# A minibinder for the HTH deoR-type domain-containing protein from Veillonellaceae

Target sequence: MTMKPLNTKEERRKNIHEAVRQNPMLTDSELANLFSVSQATIRLDRQALGIPEMRKRIKNAIQKNMISVDRYHGEIEILQLELNRKGLALITITSDMVDNSGYVPAEKMYGVSVELAKRLIGNKLDPTQVGNIKYKTAISAGKKLVVKMKVARVKETKEYIYIVFYDREHEVFRAKFIADIAVKGR

Starting binder sequence: SIEKAEDMESIALFLDAYLALKSFLKTGDSKELKRLLRKAMKDKDRELRKWARQVMRFADEYDREQAQ

Co-folded model of the target and the binder:
Amino acid sequence: MTMKPLNTKEERRKNIHEAVRQNPMLTDSELANLFSVSQATIRLDRQALGIPEMRKRIKNAIQKNMISVDRYHGEIEILQLELNRKGLALITITSDMVDNSGYVPAEKMYGVSVELAKRLIGNKLDPTQVGNIKYKTAISAGKKLVVKMKVARVKETKEYIYIVFYDREHEVFRAKFIADIAVKGR
Amino acid sequence: SIEKAEDMESIALFLDAYLALKSFLKTGDSKELKRLLRKAMKDKDRELRKWARQVMRFADEYDREQAQ
Repeated sequence: MTMKPLNTKEERRKNIHEAVRQNPMLTDSELANLFSVSQATIRLDRQALGIPEMRKRIKNAIQKNMISVDRYHGEIEILQLELNRKGLALITITSDMVDNSGYVPAEKMYGVSVELAKRLIGNKLDPTQVGNIKYKTAISAGKKLVVKMKVARVKETKEYIYIVFYDREHEVFRAKFIADIAVKGR
Repeated sequence: SIEKAEDMESIALFLDAYLALKSFLKTGDSKELKRLLRKAMKDKDRELRKWARQVMRFADEYDREQAQ
């Protein structure tokens, strides 16, 4: 097929919209190259489509990865998530997460871990799951922690889920769950 | 959950670069971001290198547009 759609404004705009949706980091220069038009044409196409400038698109994409854990009030950003396998998140510890000691109570860290585990497996956790925690270093407000999440093992009907919080390279808190996957058949 | 120290180094660098990207998006100052991206582009992790190159192209284009 010849590239007849290259000259149809409507078809070019549809393809620009899809390309930006798939990769918000595409520059106007890259789009111009991809569609064989000028950057000025790309800007007009974006304006007609309501596609914001690149900085705003990236801000919006980052915001879409933010989650709220209502009961815990931390700012959690999911950076990577492979359902039922592994994930990576960033949590910023806010002042409303700490108590009078100035540290996050263990029950709040456990609660965050449960919510992250639920997101990792895309399902609720069975209330009868085995859970344990280790709180290794007290966590103060303002800390930014990397959270590694993984399904470490699947054995018979059980998933073994690890949620580990790091301050730089140092593990500060971890939660381990052994969850029954009885509801997985849906 | 027990990852090797090398894996954590790549993750820490990614986090630093990611936070620098967020700062750049607010301020338009790419200096710290580009410093970290140059390190990330040499990292052992293939996906981090790929991400860092994409972000570097974005920051470079922004800086060129501001210089005009």

Every structure and effect described here is a computed prediction, not a measurement.

## L25R

The L25R substitution is predicted to destabilize binding. In helix 1 of the binder, Leu25 rests against the target's Arg55, Ile58 and Lys59, with backbone hydrogen bonds to both basic residues. The arginine candidate cannot be placed reliably, but added positive charge is plausibly unwelcome among such neighbours. Leu25 stays.

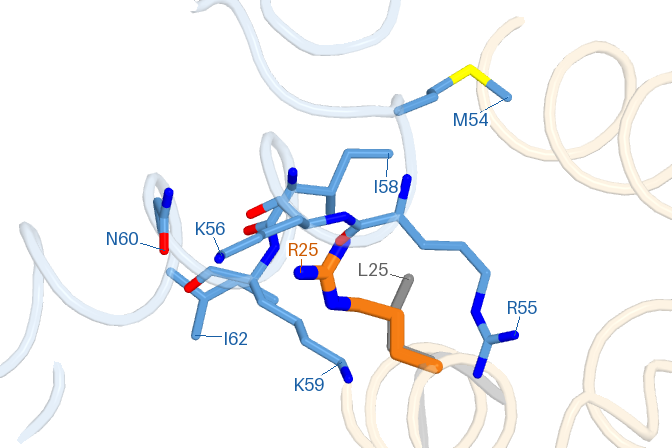
L25R laid onto the earlier pose, with the old side chain gray, the new one orange and target residues, including Arg55, Ile58 and Lys59, blue. In every panel, a dashed line is a polar contact in that particular model; a bond that most other predictions lack is treated as absent in the text.

## L15V

With L15V, predicted binding improves, and the substitution is carried forward. Valine touches the same target strand residues as leucine, Leu90 and Val146, while the binder's Leu19 gains contact with Leu90. The shorter side chain may let helix 1 settle more closely on this hydrophobic surface.

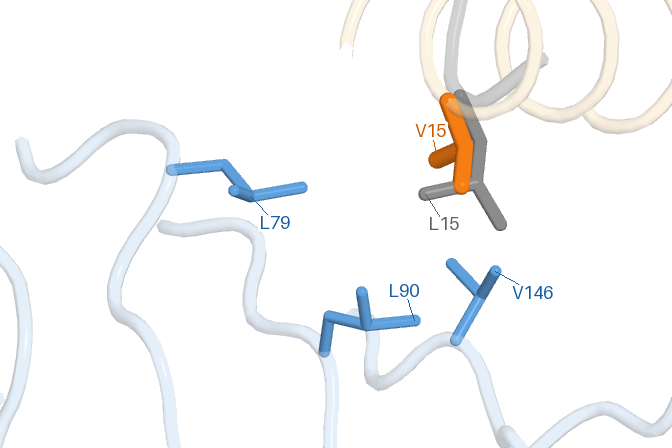
L15V beside target Leu79, Leu90 and Val146.

## S1L and F58V

The affinity of the S1L and F58V candidate is estimated to be close to that of the best design so far. Leu1 reaches the target's Tyr162, where serine had no stable partner, and binder Asp7 gains a salt bridge to target Lys148. In helix 3, Val58 keeps phenylalanine's contacts with target Met54 and Ile58 but exchanges Arg55 for Met25. Gains and losses may cancel, and neither substitution is kept.

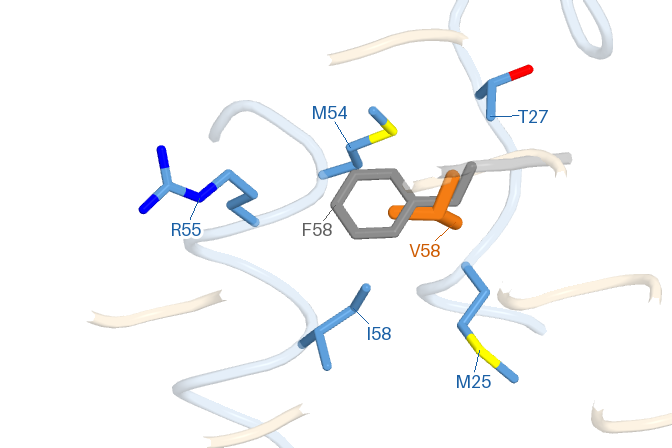
F58V beside target Met25, Met54, Arg55 and Ile58.

## I11W

Relative to the best design so far, I11W is predicted to make a far poorer binder. Ile11, in helix 1, lies against the target's Leu88 and Lys148. The tryptophan candidate has no dependable pose, so crowding by the large ring is only a possible explanation. Isoleucine is retained.

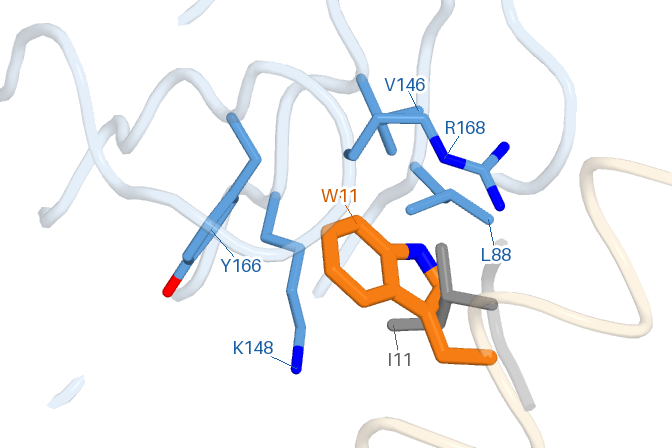
I11W with target Leu88, Val146 and Lys148.

## S1W and Y18L

Together, S1W and Y18L weaken modelled binding and are set aside. Ser1 has no lasting target contact, whereas Tyr18 in helix 1 touches the target's Ile62, Glu77 and Leu79 and hydrogen-bonds to Glu77. Losing the ring and hydroxyl is a plausible cost, but the new pose is uncertain and the two effects cannot be separated.

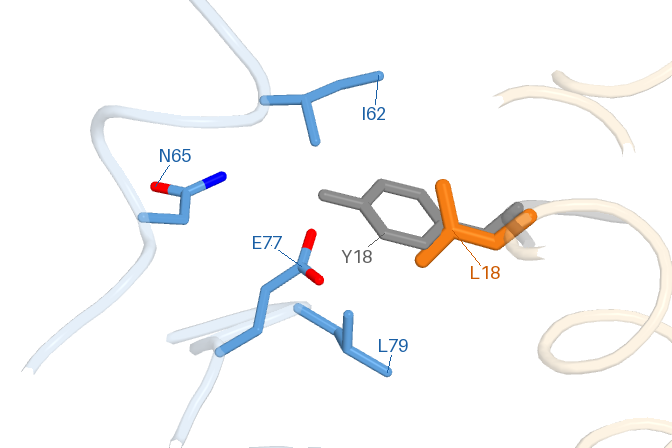
Y18L with target Ile62, Glu77 and Leu79.

## A12L

Given A12L, the binder is expected to hold the target far more strongly. Ala12 in helix 1 makes no persistent contact, but leucine reaches Arg168 and Glu169 in a target loop. Charged side chains have hydrocarbon stems, and leucine probably benefits by covering them. This candidate becomes the best design so far.

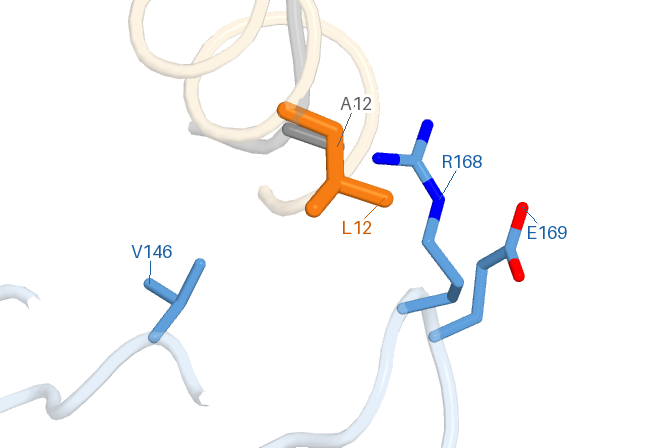
A12L beside target Val146, Arg168 and Glu169.

## E47Y

The predicted verdict on E47Y is neutral for binding. Neither glutamate nor tyrosine engages the target steadily from this helix 3 position, which probably explains the indifference. Glu47 remains.

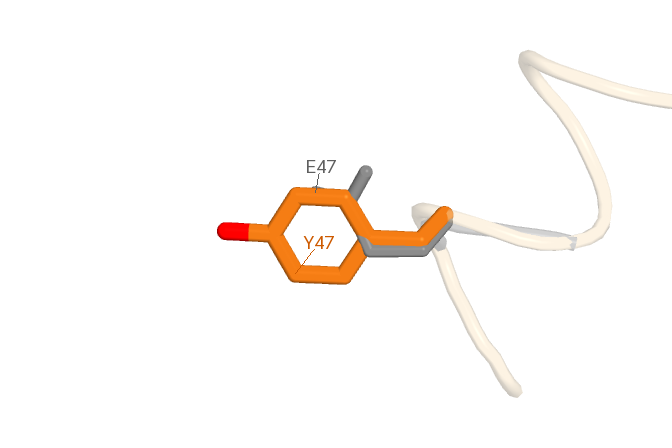
E47Y, with no target residue near enough to draw.

## L19Y

As for L19Y, computed binding is essentially unaffected. Tyrosine preserves this helix 1 position's contact with target Leu90 and adds Lys144, while binder Tyr18 also reaches Leu90. The extra contacts bring no evident advantage, and Leu19 stays.

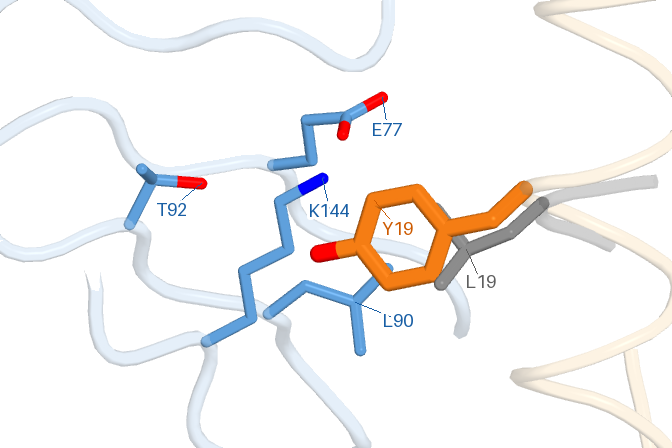
L19Y beside target Leu90 and Lys144.

## I11R

The I11R candidate's estimated affinity is lower than that of the best design so far. Arginine still touches the target's Leu88, but loses isoleucine's contact with Lys148 and brings a positive charge near Lys86. Poorer packing and repulsion may both contribute, and the substitution is dropped.

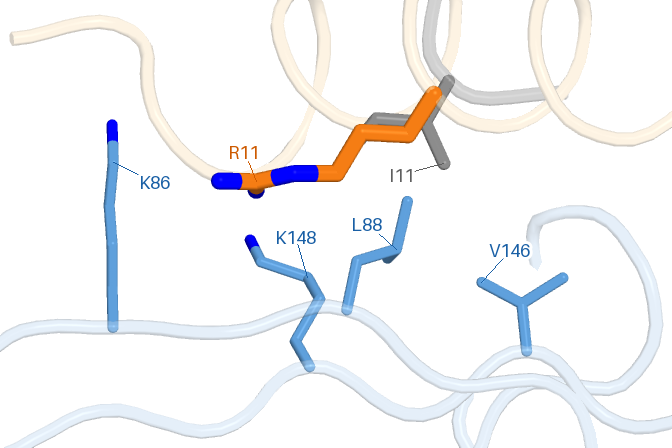
I11R among target Lys86, Leu88 and Lys148.

## Y18V

Compared with the best design so far, Y18V yields a poorer predicted binder. Valine only grazes the target's Leu79, giving up tyrosine's packing against Ile62 and Glu77 and its hydrogen bond to Glu77. Binder Phe14 also loses Leu79. The site appears to need tyrosine's reach and polar tip, which leucine likewise lacks. Tyr18 is kept.

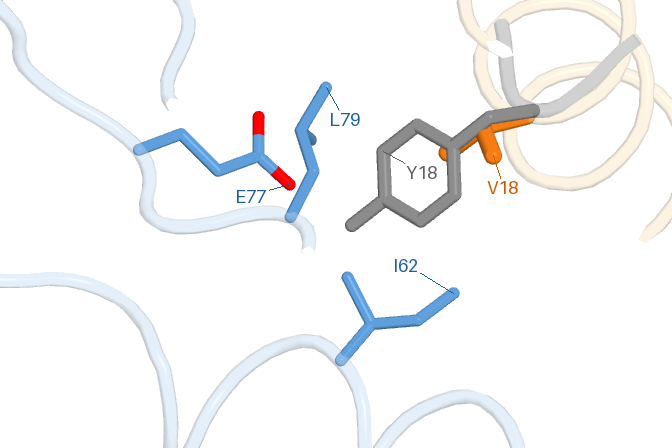
Y18V with target Ile62, Glu77 and Leu79.

## K22Y

K22Y in the binder weakens predicted binding. Both side chains reach from helix 1 to the target's Ile62, but only lysine forms a salt bridge with Glu77. That charge pairing seems to be what matters, and Lys22 stays.

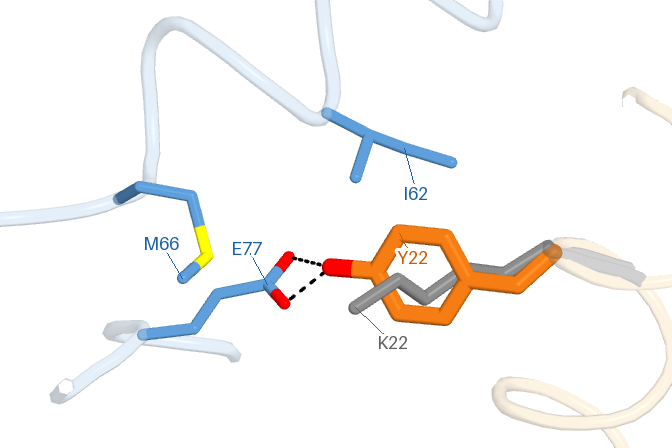
K22Y near target Ile62, Met66 and Glu77.

## L12Y and F58V

If the binder carries L12Y and F58V, it is expected to bind less strongly. Tyr12 keeps leucine's contact with target Arg168, trades Glu169 for Val146, and hydrogen-bonds to the backbone of Tyr166 and Arg168. Val58 again exchanges target Arg55 for Met25. This pair alone cannot show which substitution is responsible, and neither is adopted.

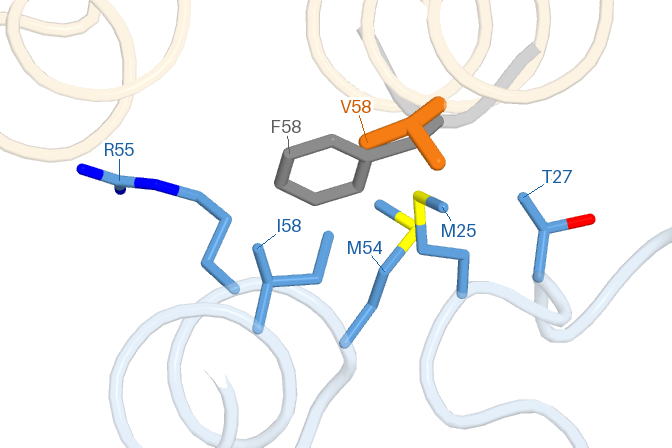
F58V with target Met25, Met54, Arg55 and Ile58.

## M8F and E61N

The combination of M8F and E61N is predicted to be strongly destabilizing for binding. In helix 1, Phe8 retains methionine's contacts with target Lys148 and Tyr166 and adds Arg168 and Glu169. In helix 3, Asn61 still touches target Thr27 but loses glutamate's hydrogen bonds to it and to the backbone of Asp28 and Ser29. The lost bonds, the rigid ring or both could be at fault. Both substitutions are discarded.

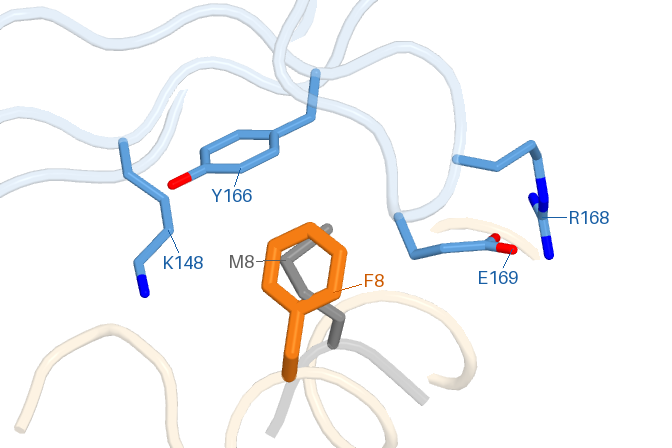
M8F beside target Lys148, Tyr166, Arg168 and Glu169.

## K4I

With K4I, modelled binding improves. Lys4, in the binder's N-terminal loop, forms a salt bridge with target Glu171, whereas isoleucine merely brushes Gln80 and Lys86. Backbone hydrogen bonds appear from binder Ile2 to target Gln80 and from binder Glu6 to target Lys148. A better-seated loop may therefore explain the gain, even though binder Glu3 approaches the target's like-charged Glu82. K4I is carried forward.

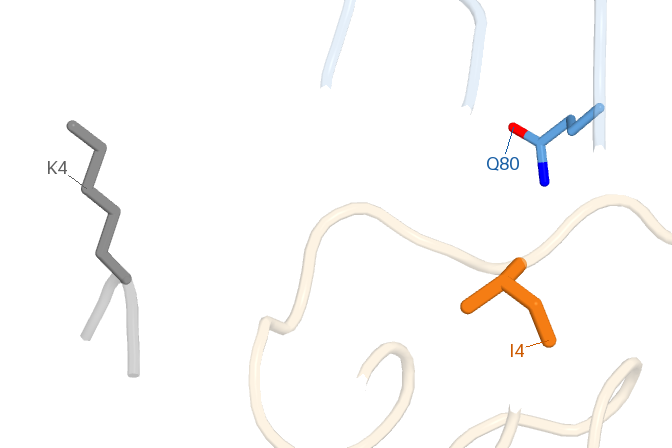
K4I near target Gln80, with the old binder laid onto the new pose.

## I11Y

The affinity estimated for I11Y is far below that of the best design so far. Tyrosine touches target Leu88 and Lys148 just as isoleucine does, while binder Glu6 loses its backbone hydrogen bond to Lys148. These contacts hardly explain so large a drop, but the results for tryptophan, arginine and tyrosine together suggest limited room. Ile11 remains.

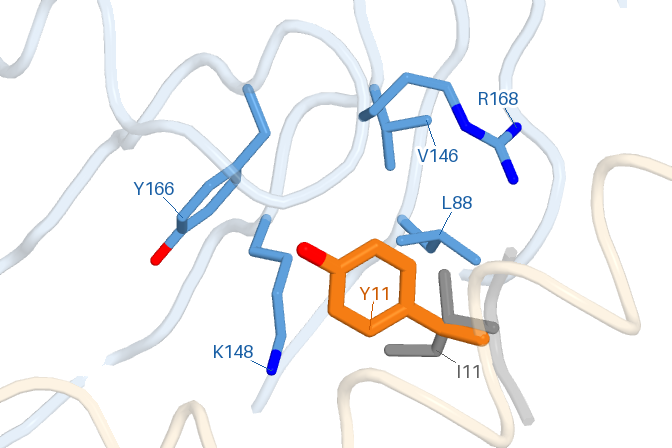
I11Y among target Leu88, Val146 and Lys148.

## A5I and F58R

Against the best design so far, A5I and F58R make a better predicted binder, and both are kept. Unlike alanine, Ile5 lies against target Gln80 and forms a backbone hydrogen bond with it. Arg58 keeps target Ile58 but leaves Met54 and Arg55 for Met25, Ile62 and Met66, presumably using its long hydrocarbon stem.

The pose also shifts. Binder Glu3 replaces Ile2 in bonding to Gln80 and moves away from Glu82, Ile4 settles against target Gln80 and Leu81, and Tyr18 loses target Ile62. Neither substitution can be credited alone.

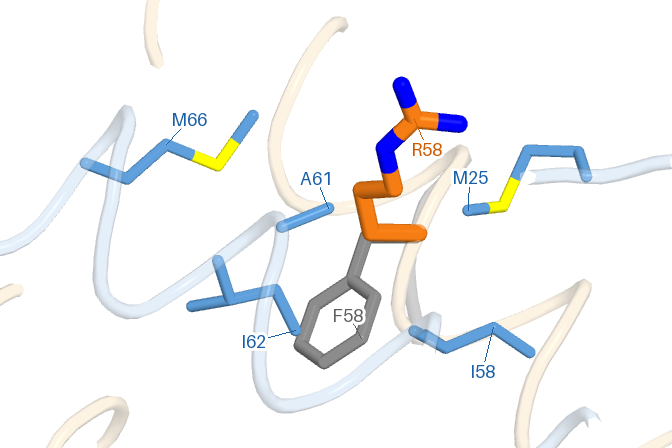
F58R beside target Met25, Ile58, Ile62 and Met66, with the old binder laid onto the new pose.

## L12Y

With L12Y alone, the binder is expected to bind less strongly. Tyrosine again trades target Glu169 for Val146 and hydrogen-bonds to the backbone of Tyr166 and Arg168. Binder Ile11 gains target Val146, while Ile4 loses target Glu82. The new hydrogen bonds may not repay the cost of shedding water and disturbing leucine's fit. Leu12 is retained.

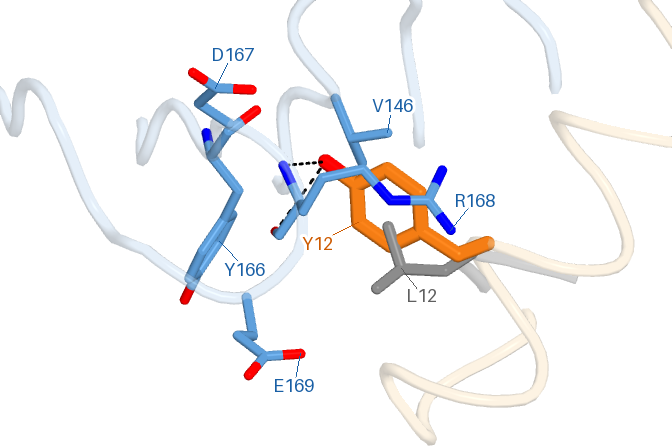
L12Y beside target Val146, Tyr166, Arg168 and Glu169.

## The resulting design and the target's preferences

The best design overall carries K4I, A5I, A12L, L15V and F58R. It is predicted to bind far better than the starting design, and its interface is modelled with confidence.

Final binder sequence: SIEIIEDMESILLFVDAYLALKSFLKTGDSKELKRLLRKAMKDKDRELRKWARQVMRRADEYDREQAQ

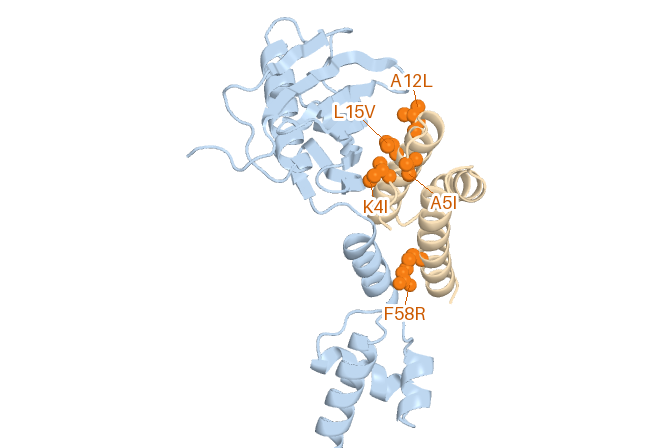
The final complex, with the target pale blue, the binder pale orange and side chains that differ from the start as orange spheres.

The predictions favor a helix 1 that presents well-sized aliphatic side chains to the target's strands and adjoining loop: Ile11 against Leu88 and Lys148, Leu12 against Arg168 and Glu169, and Val15 against Leu90 and Val146. Target Glu77 calls for polar partners, a hydrogen bond from Tyr18 and a salt bridge from Lys22. Binder Leu25 supplies an uncharged contact beside target Lys59.

On either side of this core, the predictions favor an N-terminal loop with Ile4 and Ile5 running along target Gln80, and a long side chain, Arg58, across target Ile58, Ile62 and Met66, although Ile5 and Arg58 are supported only as a pair. Tyrosine at binder position 19 or 47 offers no clear gain.

They disfavor aromatic residues or arginine at position 11, tyrosine at 12 or 22, a small aliphatic residue at 18, arginine at 25, and M8F combined with E61N. On this target, matching size and charge appears to count for more than adding contacts.